# Antibody Fv substitutions against a Polynucleobacter winged helix protein

An arginine projects from a loop of the target, a winged helix DNA-binding domain-containing protein from Polynucleobacter. The site spans this loop, the flanking strands and nearby helices. All structures are computed, and each statement about binding is a prediction from the modeled interface, not a measurement.

Target sequence: MGNTYLRFFRLMSAINNPAFPTLDDTSRKILEVVSAEAYLSNRYLTVKQLIEMNALGSKANLHSRLLGLVESGYIKLVPQSDARYKDIIPTAKTKKYFDTLSKAIKKSLEA

Starting Fv: VH: QVQLQQSGAEVKKPGESLKISCEASGYTFTTGWIGWVRQMPGKGLEWMGIIWPGDSYKRYSPPFQGQVTITADRSITTAYLEWSSLKASDTAMYYCARIGQSEYNWIFDPWGQGTLVTVSS VL: DIQMTQSPDSLAVSLGERATINCESSQTLYDDFNDKNYLAWYQQKPGQPPKLLISWASDRASGVPDRFSGSGSGTSFTLTISSLQAEDVAVYYCQQYFSIPGTFGQGTRLEIK

In silico complex, binder last:
């Protein structure tokens, strides 16, 4: 039995998965951060909170990537009553994306 | 090109139900907000509500909450405005419009051609 | 809700002359985080739906002639048509998108004198 992570990588590489878009590294990191807050911490980050995360990139680049994720159907931006603040909410497409990854991880653990 | 095609004019009596439509084309329907705007005869524009067609999440302006229902059918890329019981005061022109998610959030562009609803005895 | 008040209610201007329409909000539309004013202008010609002219108080929408300009900040905004043309006869609306619902001004009717 080989390394679990390398088996996972091989499974993902061998799967012809149309739900696995060509996301650049920054877009993928944004989706992970937003989704972890939503699914694990039960709260939504705002656009302002995300673009201030300097470790992920510049404000302009992060904002551009967020809009790309909206257009690709992964997130929606929902205004609060003060519409300067928008909640970043993962869609069903995002849930499917992470469920697919989760299934591959579980398969990689099998003996 | 983005287009919003609305259903034709309606003449109704008080108490009747009505569902008017807004068919969208030229963009990804499920990833763009659609808004509805009322214009009473000789009056200005009133923001009624918005819908995210991907999951039917909606927001209404307080005067319209509980007075109308905004829905969407993703299979035919169409949004709807619906009354269960029309009143004479519902007589107006109704517009649908796309709302951008980028720098033009809550800005209406483009607009449908409008649906005139006339409610009279 | 943010109240939007336009002035004048109607305006008659000679061809080639300057037209000025004012819009005032009940609270500031300026956000110093992005240095933007959340204000749009629309044109509605007779028998037609509204058409977006200006966003962010001063940014012309695609295809809008440069005789249309927007200015102002905070609570006071102006739409200017530098040289009025016959096709500019319309009702003009301002709209705030600082808060939900995105309220409109009552409209300003522009006519040829």
């Amino acid at each position: 039995m080989g390394n679990t992570y390398l088996r996972f990588f091989r499974l993902m590489s061998a799967i012809n998965n149309p739900a696995f878009p060509t996301l650049d590294d920054t877009s993928r990191k944004i989706l992970e951060v937003v989704s972890a807050e939503a699914y694990l911490s039960n709260r939504y980050l705002t656009v302002k909170q995300l673009i201030e995360m300097n470790a992920l990139g510049s404000k302009a680049n992060l904002h551009s990537r967020l809009l790309g994720l909206v257009e690709s159907g992964y997130i929606k931006l929902v205004p609060q009553s003060d519409a300067r603040y928008k909640d970043i909410i993962p869609t069903a497409k995002t849930k499917k994306y992470f469920d697919t990854l989760s299934k591959a991880i579980k398969k990689s653990l099998e003996a | 090109q983005v287009q919003l095609q609305q259903s034709g004019a309606e003449v109704k009596k008080p108490g009747e139900s009505l569902k008017i439509s807004c068919e969208a084309s030229g963009y990804t329907f499920t990833t763009g907000w659609i808004g509805w705007v009322r214009q009473m005869p000789g009056k200005g524009l009133e923001w009624m509500g918005i819908i995210w067609p991907g999951d039917s999440y909606k927001r209404y302006s307080p005067p319209f909450q509980g007075q109308v229902t905004i829905t969407a059918d993703r299979s035919i890329t169409t949004a709807y405005l619906e009354w269960s019981s029309l009143k004479a005061s519902d007589t107006a022109m109704y517009y649908c419009a796309r709302i951008g998610q980028s720098e033009y959030n809550w800005i209406f562009d483009p607009w449908g051609q409008g649906t005139l609803v006339t409610v009279s005895s | 809700d943010i109240q939007m008040t336009q002035s004048p209610d109607s305006l008659a201007v000679s061809l080639g002359e300057r037209a000025t329409i004012n819009c005032e909000s009940s609270q500031t539309l300026y956000d110093d985080f992005n240095d933007k004013n959340y204000l749009a202008w629309y044109q509605q010609k007779p028998g037609q739906p509204p058409k977006l002219l200006i966003s962010w108080a001063s940014d012309r929408a695609s295809g809008v002639p440069d005789r249309f300009s927007g200015s102002g900040s905070g609570t006071s905004f102006t739409l200017t048509i530098s040289s009025l043309q016959a096709e500019d006869v319309a009702v003009y609306y301002c709209q705030q998108y600082f808060s939900i619902p995105g309220t409109f001004g009552q409209g300003t009717r522009l006519e040829i004198k």

Numbering is sequential along each chain. Binder residues carry the prefix VH or VL, and unprefixed residues belong to the target. Each variant is compared with its parent, the best design so far.

Initially, the loop arginine, R84, forms a salt bridge with VL D31 and lies against VL Y38 and VL F98. VH W33, VH W52, VH D55 and VH Y57 cover the strand from K76 to V78.

## VH Q101F

Here VH Q101F is predicted to keep binding steady. The CDR-H3 glutamine has no stable target contact, and phenylalanine only grazes L67. VH T31 gains packing against V70 and E71 without evident benefit, and the parent is retained.

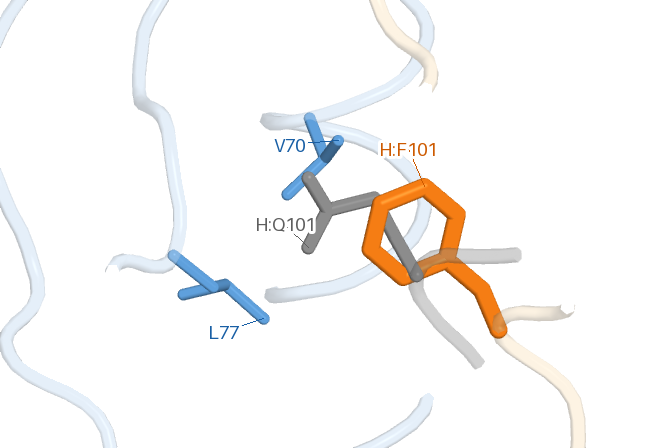
VH Q101F near target V70 and L77, with the old side chain in gray, the new one in orange and target residues in blue. Dashes in these pictures mark polar contacts in a single prediction; the discussion ignores those that don't recur across predictions.

## VH W33I and VL I100T

With VH W33I and VL I100T, predicted binding comes out far weaker than for the parent. VH W33, in CDR-H1, covers V78 and hydrogen-bonds to the L77 backbone, a bond that the isoleucine side chain cannot make. VL I100, in CDR-L3, rests on P79 and A83, and threonine offers less nonpolar surface. The variant cannot be placed reliably on the target, so its contacts are unknown. Both substitutions are dropped.

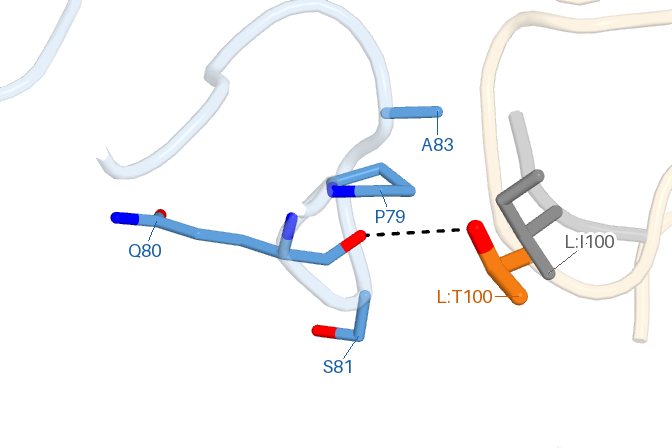
VL I100T with target P79, Q80, S81 and A83.

## VH S102G and VL Y97F

According to the model, VH S102G with VL Y97F likely has no effect on binding. The CDR-H3 serine makes no lasting contact, while glycine brushes H63 and L67. Either aromatic residue at VL 97, in CDR-L3, only skims A83. Both positions appear peripheral, and the parent stands.

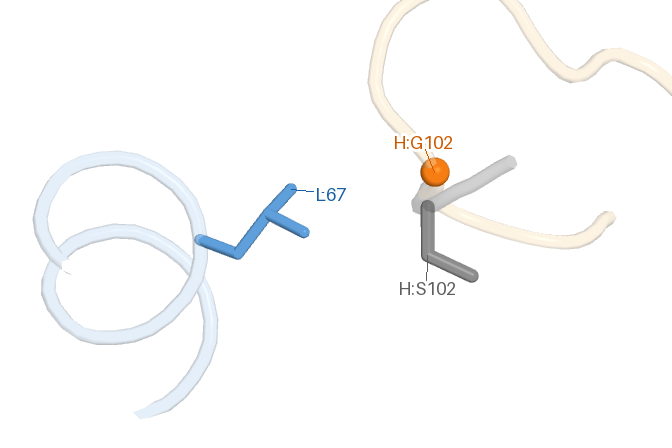
VH S102G beside target L67.

## VL F33Y and VL F98Y

With VL F33Y and VL F98Y in place, the binder is predicted to outbind the parent. In CDR-L1, VL Y33 keeps the packing on K48, gives up that on I51 and hydrogen-bonds to E52. In CDR-L3, VL Y98 preserves the backbone bond to A83 and the packing on R84, and adds a hydrogen bond to R84. Tyrosine plausibly suits these charged neighbors by pairing a ring with a polar group, although the contributions are not separated. This variant becomes the parent.

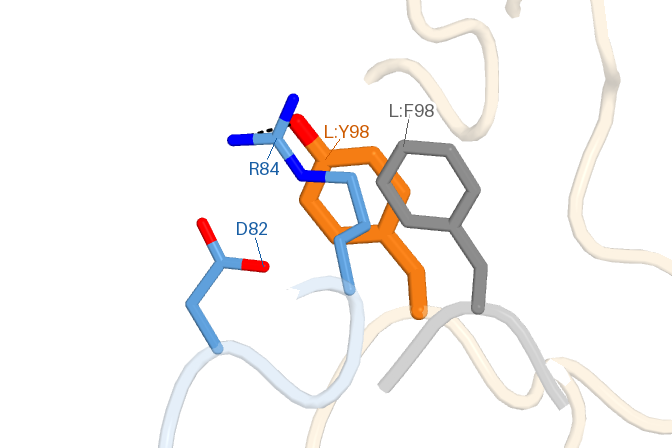
VL F98Y with target D82 and R84.

## VH Y104F and VL G102W

Here VH Y104F and VL G102W raise predicted binding by a large margin. VH Y104, in CDR-H3, has only glancing contact with K48, I51 and K86. Phenylalanine instead settles among V47, H63, L66, L67, L77 and K86, and its backbone hydrogen-bonds to K86. In CDR-L3, tryptophan replaces a glycine with no stable contact and covers P79 and A83, while VH W106 gains a bond to the A83 backbone.

Greater burial of nonpolar surface is a likely explanation, but neither substitution can be credited alone. Both are carried forward.

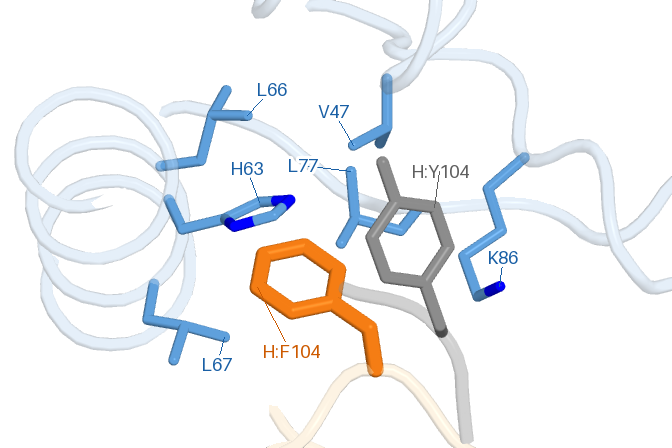
VH Y104F with target V47, H63, L66, L67, L77 and K86, the old binder superimposed on the new pose.

## VH R59V and VH R98H

With VH R59V and VH R98H, computed binding is weaker than for the parent. VH R59, in CDR-H2, hydrogen-bonds to S81 and the P79 backbone, whereas the short, nonpolar valine loses touch with the target. Neither residue at VH 98, in CDR-H3, makes a stable contact. The lost bonds are the simplest explanation, though an indirect effect of the histidine remains possible. The parent is kept.

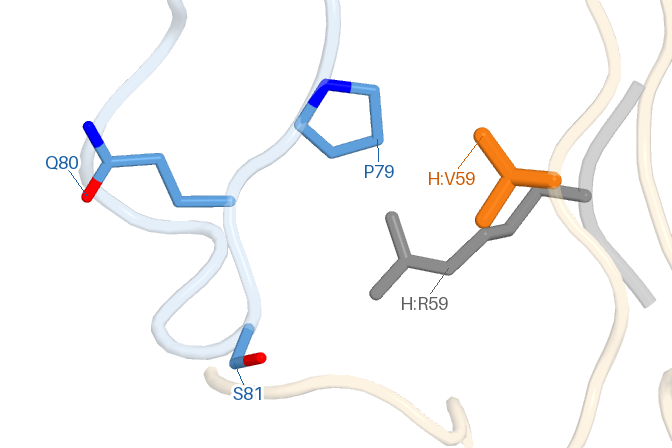
VH R59V with target P79, Q80 and S81.

## VH W33I and VL Y98W

The model indicates that VH W33I with VL Y98W likely diminishes binding greatly. Isoleucine makes only marginal contact with L77, and VH W52 takes over the L77 backbone bond and the V78 packing, evidently without making up the loss. VL W98 still lies against R84 and bonds to the A83 backbone, but lacks the tyrosine's hydrogen bonds to R84. Either substitution could contribute, and neither is kept.

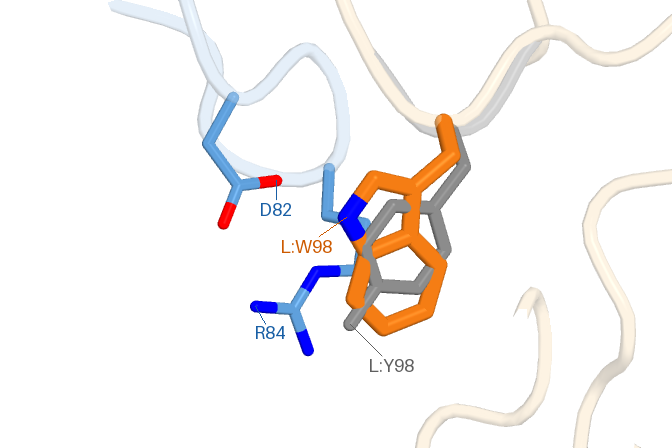
VL Y98W with target D82 and R84.

## VH R59F and VL Y33F

With VH R59F and VL Y33F in place, the binder is expected to underperform the parent. VH F59 packs against P79 but cannot reproduce the arginine's hydrogen bonds. VL F33 stays against K48 and E52 without bonding to E52. This second decline on replacing VH R59 suggests that the loop favors a polar partner there, although the VL substitution may share responsibility. The parent is unchanged.

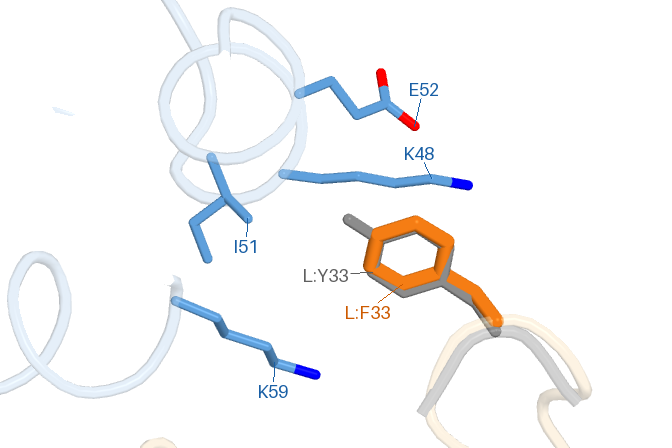
VL Y33F with target K48, I51, E52 and K59.

## VH Q101F in the VH F104 background

Here VH Q101F again leaves predicted binding level. Glutamine now brushes L67 and V70, while phenylalanine finds no stable contact. Elsewhere, VH T31 gains packing on V70 and VL Y33 lets go of E52. The substitution is not adopted.

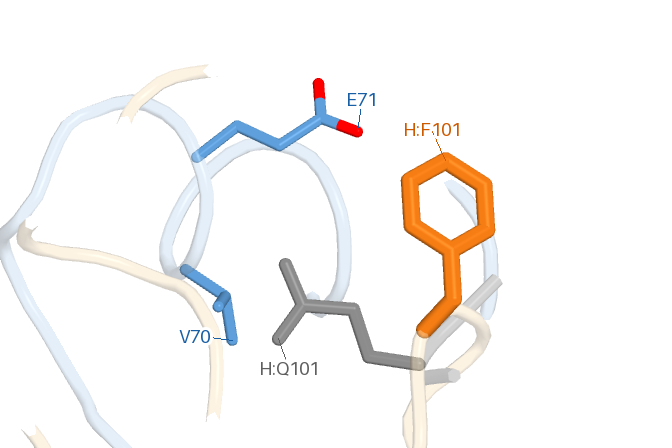
VH Q101F with target V70 and E71.

## VL Y97T

With VL Y97T, predicted binding comes out stronger than for the parent. Threonine, like tyrosine, only grazes A83, so direct contact does not explain the gain. Nearby VL S99 acquires a hydrogen bond to the S81 backbone, and the smaller side chain may let CDR-L3 settle more favorably. VL Y33 loses its bond to E52, which therefore seems dispensable. This variant becomes the parent.

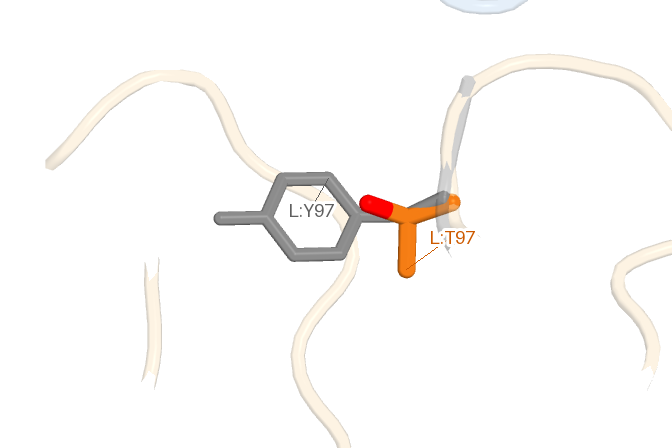
VL Y97T, with no target residue close enough to be drawn.

## VH F104Y

According to the model, the reversion VH F104Y likely makes little difference to binding. Tyrosine keeps the packing on L67, L77 and K86 but loses V47, H63 and the backbone bond to K86. Meanwhile, VL Y33 regains I51 and E52, which may compensate. Either ring thus seems acceptable in this background, hinting that VL W102 mattered in the earlier joint gain. VH F104 is retained.

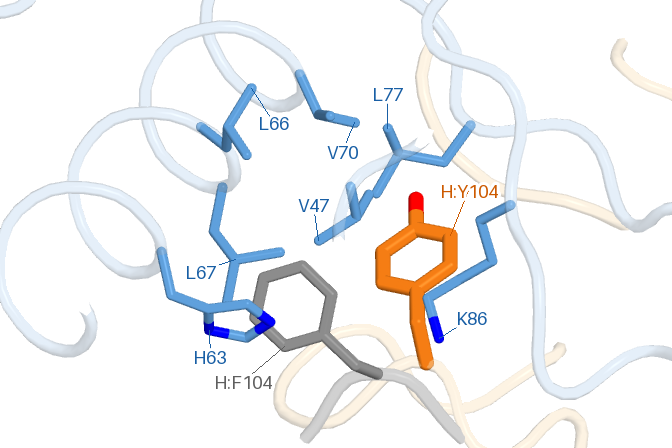
VH F104Y with target V47, H63, L66, L67, V70, L77 and K86.

## VH Q101F in the VL T97 background

With VH Q101F in place, the binder appears in the model to match the parent. The glutamine's light contacts with L67, V70 and L77 give way to firmer packing on L67 and L77. Even this nonpolar pairing brings no clear advantage, so glutamine stays.

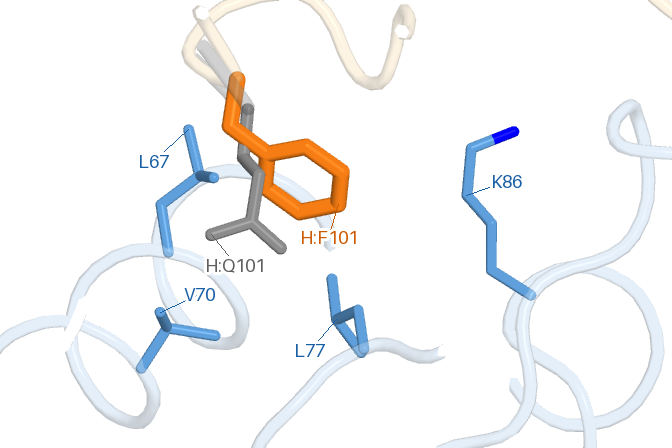
VH Q101F with target L67, V70, L77 and K86.

## VH W33D and VL I100P

Here VH W33D and VL I100P sharply lower predicted binding. Aspartate puts a small, charged group where tryptophan meets L77 and V78. Proline lacks a backbone NH and restricts the loop where VL I100 bonds to the S81 backbone and packs on P79 and S81. No dependable pose emerges, so these explanations rest on the parent's contacts. Both substitutions are dropped.

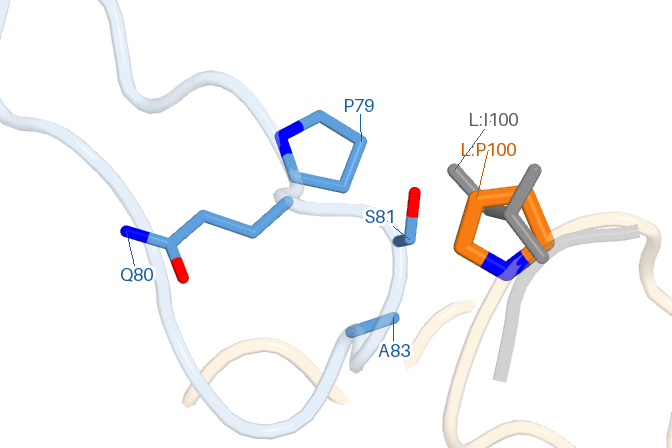
VL I100P with target P79, Q80, S81 and A83, the variant superimposed on the earlier design's pose.

## VL Y38D and VL I100T

With VL Y38D and VL I100T, modeled binding comes out weaker than for the parent. In CDR-L1, aspartate scarcely reaches R84 despite its complementary charge, whereas tyrosine packs against it. The R84 salt bridge shifts from VL D31 to VL D32. VL T100 keeps the backbone bond to S81 and adds another hydrogen bond there, but loses the packing on P79 and S81. VH R59 also releases S81. The new polar contacts seem not to offset these losses, and the parent stands.

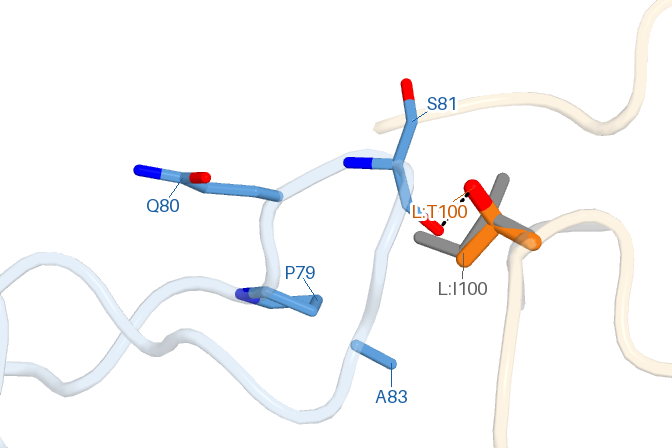
VL I100T with target P79, Q80, S81 and A83.

## VH Q101Y and VL Y33K

The model suggests that VH Q101Y with VL Y33K leaves binding about the same. VH Y101 trades light nonpolar contacts for a hydrogen bond to E71. VL K33 only brushes the like-charged K48, against which tyrosine packs, while VL D31 gains a salt bridge to K48. Gains and losses may cancel, and the parent is retained.

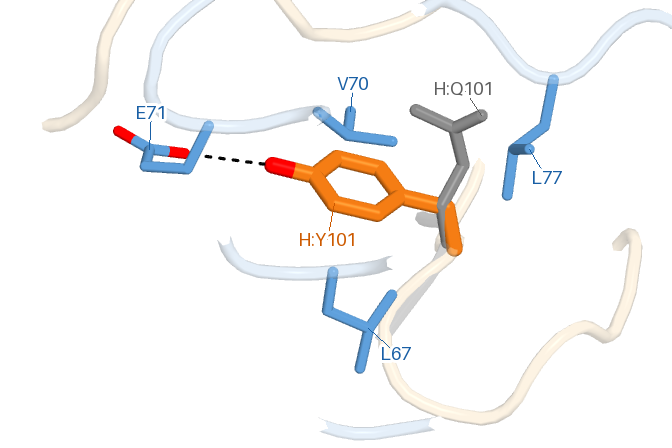
VH Q101Y with target L67, V70, E71 and L77.

## Final design

The best design carries VH Y104F with VL F33Y, VL Y97T, VL F98Y and VL G102W. It has a confidently modeled interface and is predicted to bind far more strongly than the starting Fv.

Final Fv: VH: QVQLQQSGAEVKKPGESLKISCEASGYTFTTGWIGWVRQMPGKGLEWMGIIWPGDSYKRYSPPFQGQVTITADRSITTAYLEWSSLKASDTAMYYCARIGQSEFNWIFDPWGQGTLVTVSS VL: DIQMTQSPDSLAVSLGERATINCESSQTLYDDYNDKNYLAWYQQKPGQPPKLLISWASDRASGVPDRFSGSGSGTSFTLTISSLQAEDVAVYYCQQTYSIPWTFGQGTRLEIK

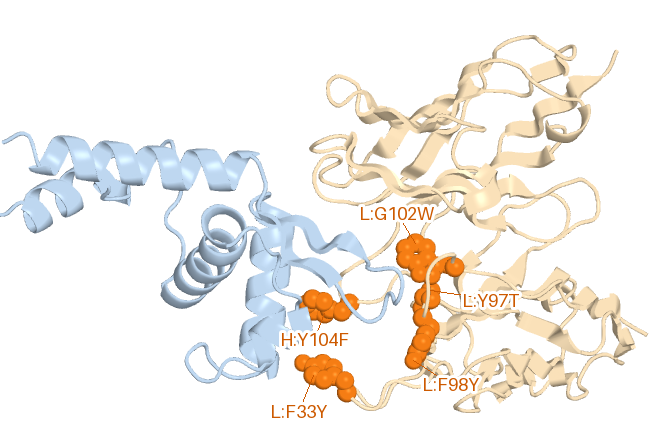
The final complex, with the target in pale blue, the binder in pale orange and side chains that differ from the start as orange spheres.

## What the predictions favor

Along the target strand, the predictions favor tryptophan at VH 33, against L77 and V78. Every variant replacing it has far weaker predicted binding, although each carries a second substitution. The neighboring VH D55 salt bridge to K76 is present in the final design but is never tested.

The loop from P79 to R84 appears to need both packing and hydrogen bonds. Favored partners are arginine at VH 59, isoleucine at VL 100, tryptophan at VL 102, and tyrosines at VL 38 and VL 98 around R84. Threonine is preferred to tyrosine at VL 97, probably for indirect reasons. The patch around L67, L77 and K86 accepts phenylalanine or tyrosine at VH 104, while aromatic residues at VH 101 offer no clear gain.

With the caveat that these changes are made in pairs, the predictions argue against shrinking VH W33, removing the hydrogen-bonding groups of VH R59, putting threonine or proline at VL 100, and replacing the tyrosines around R84 with aspartate or tryptophan.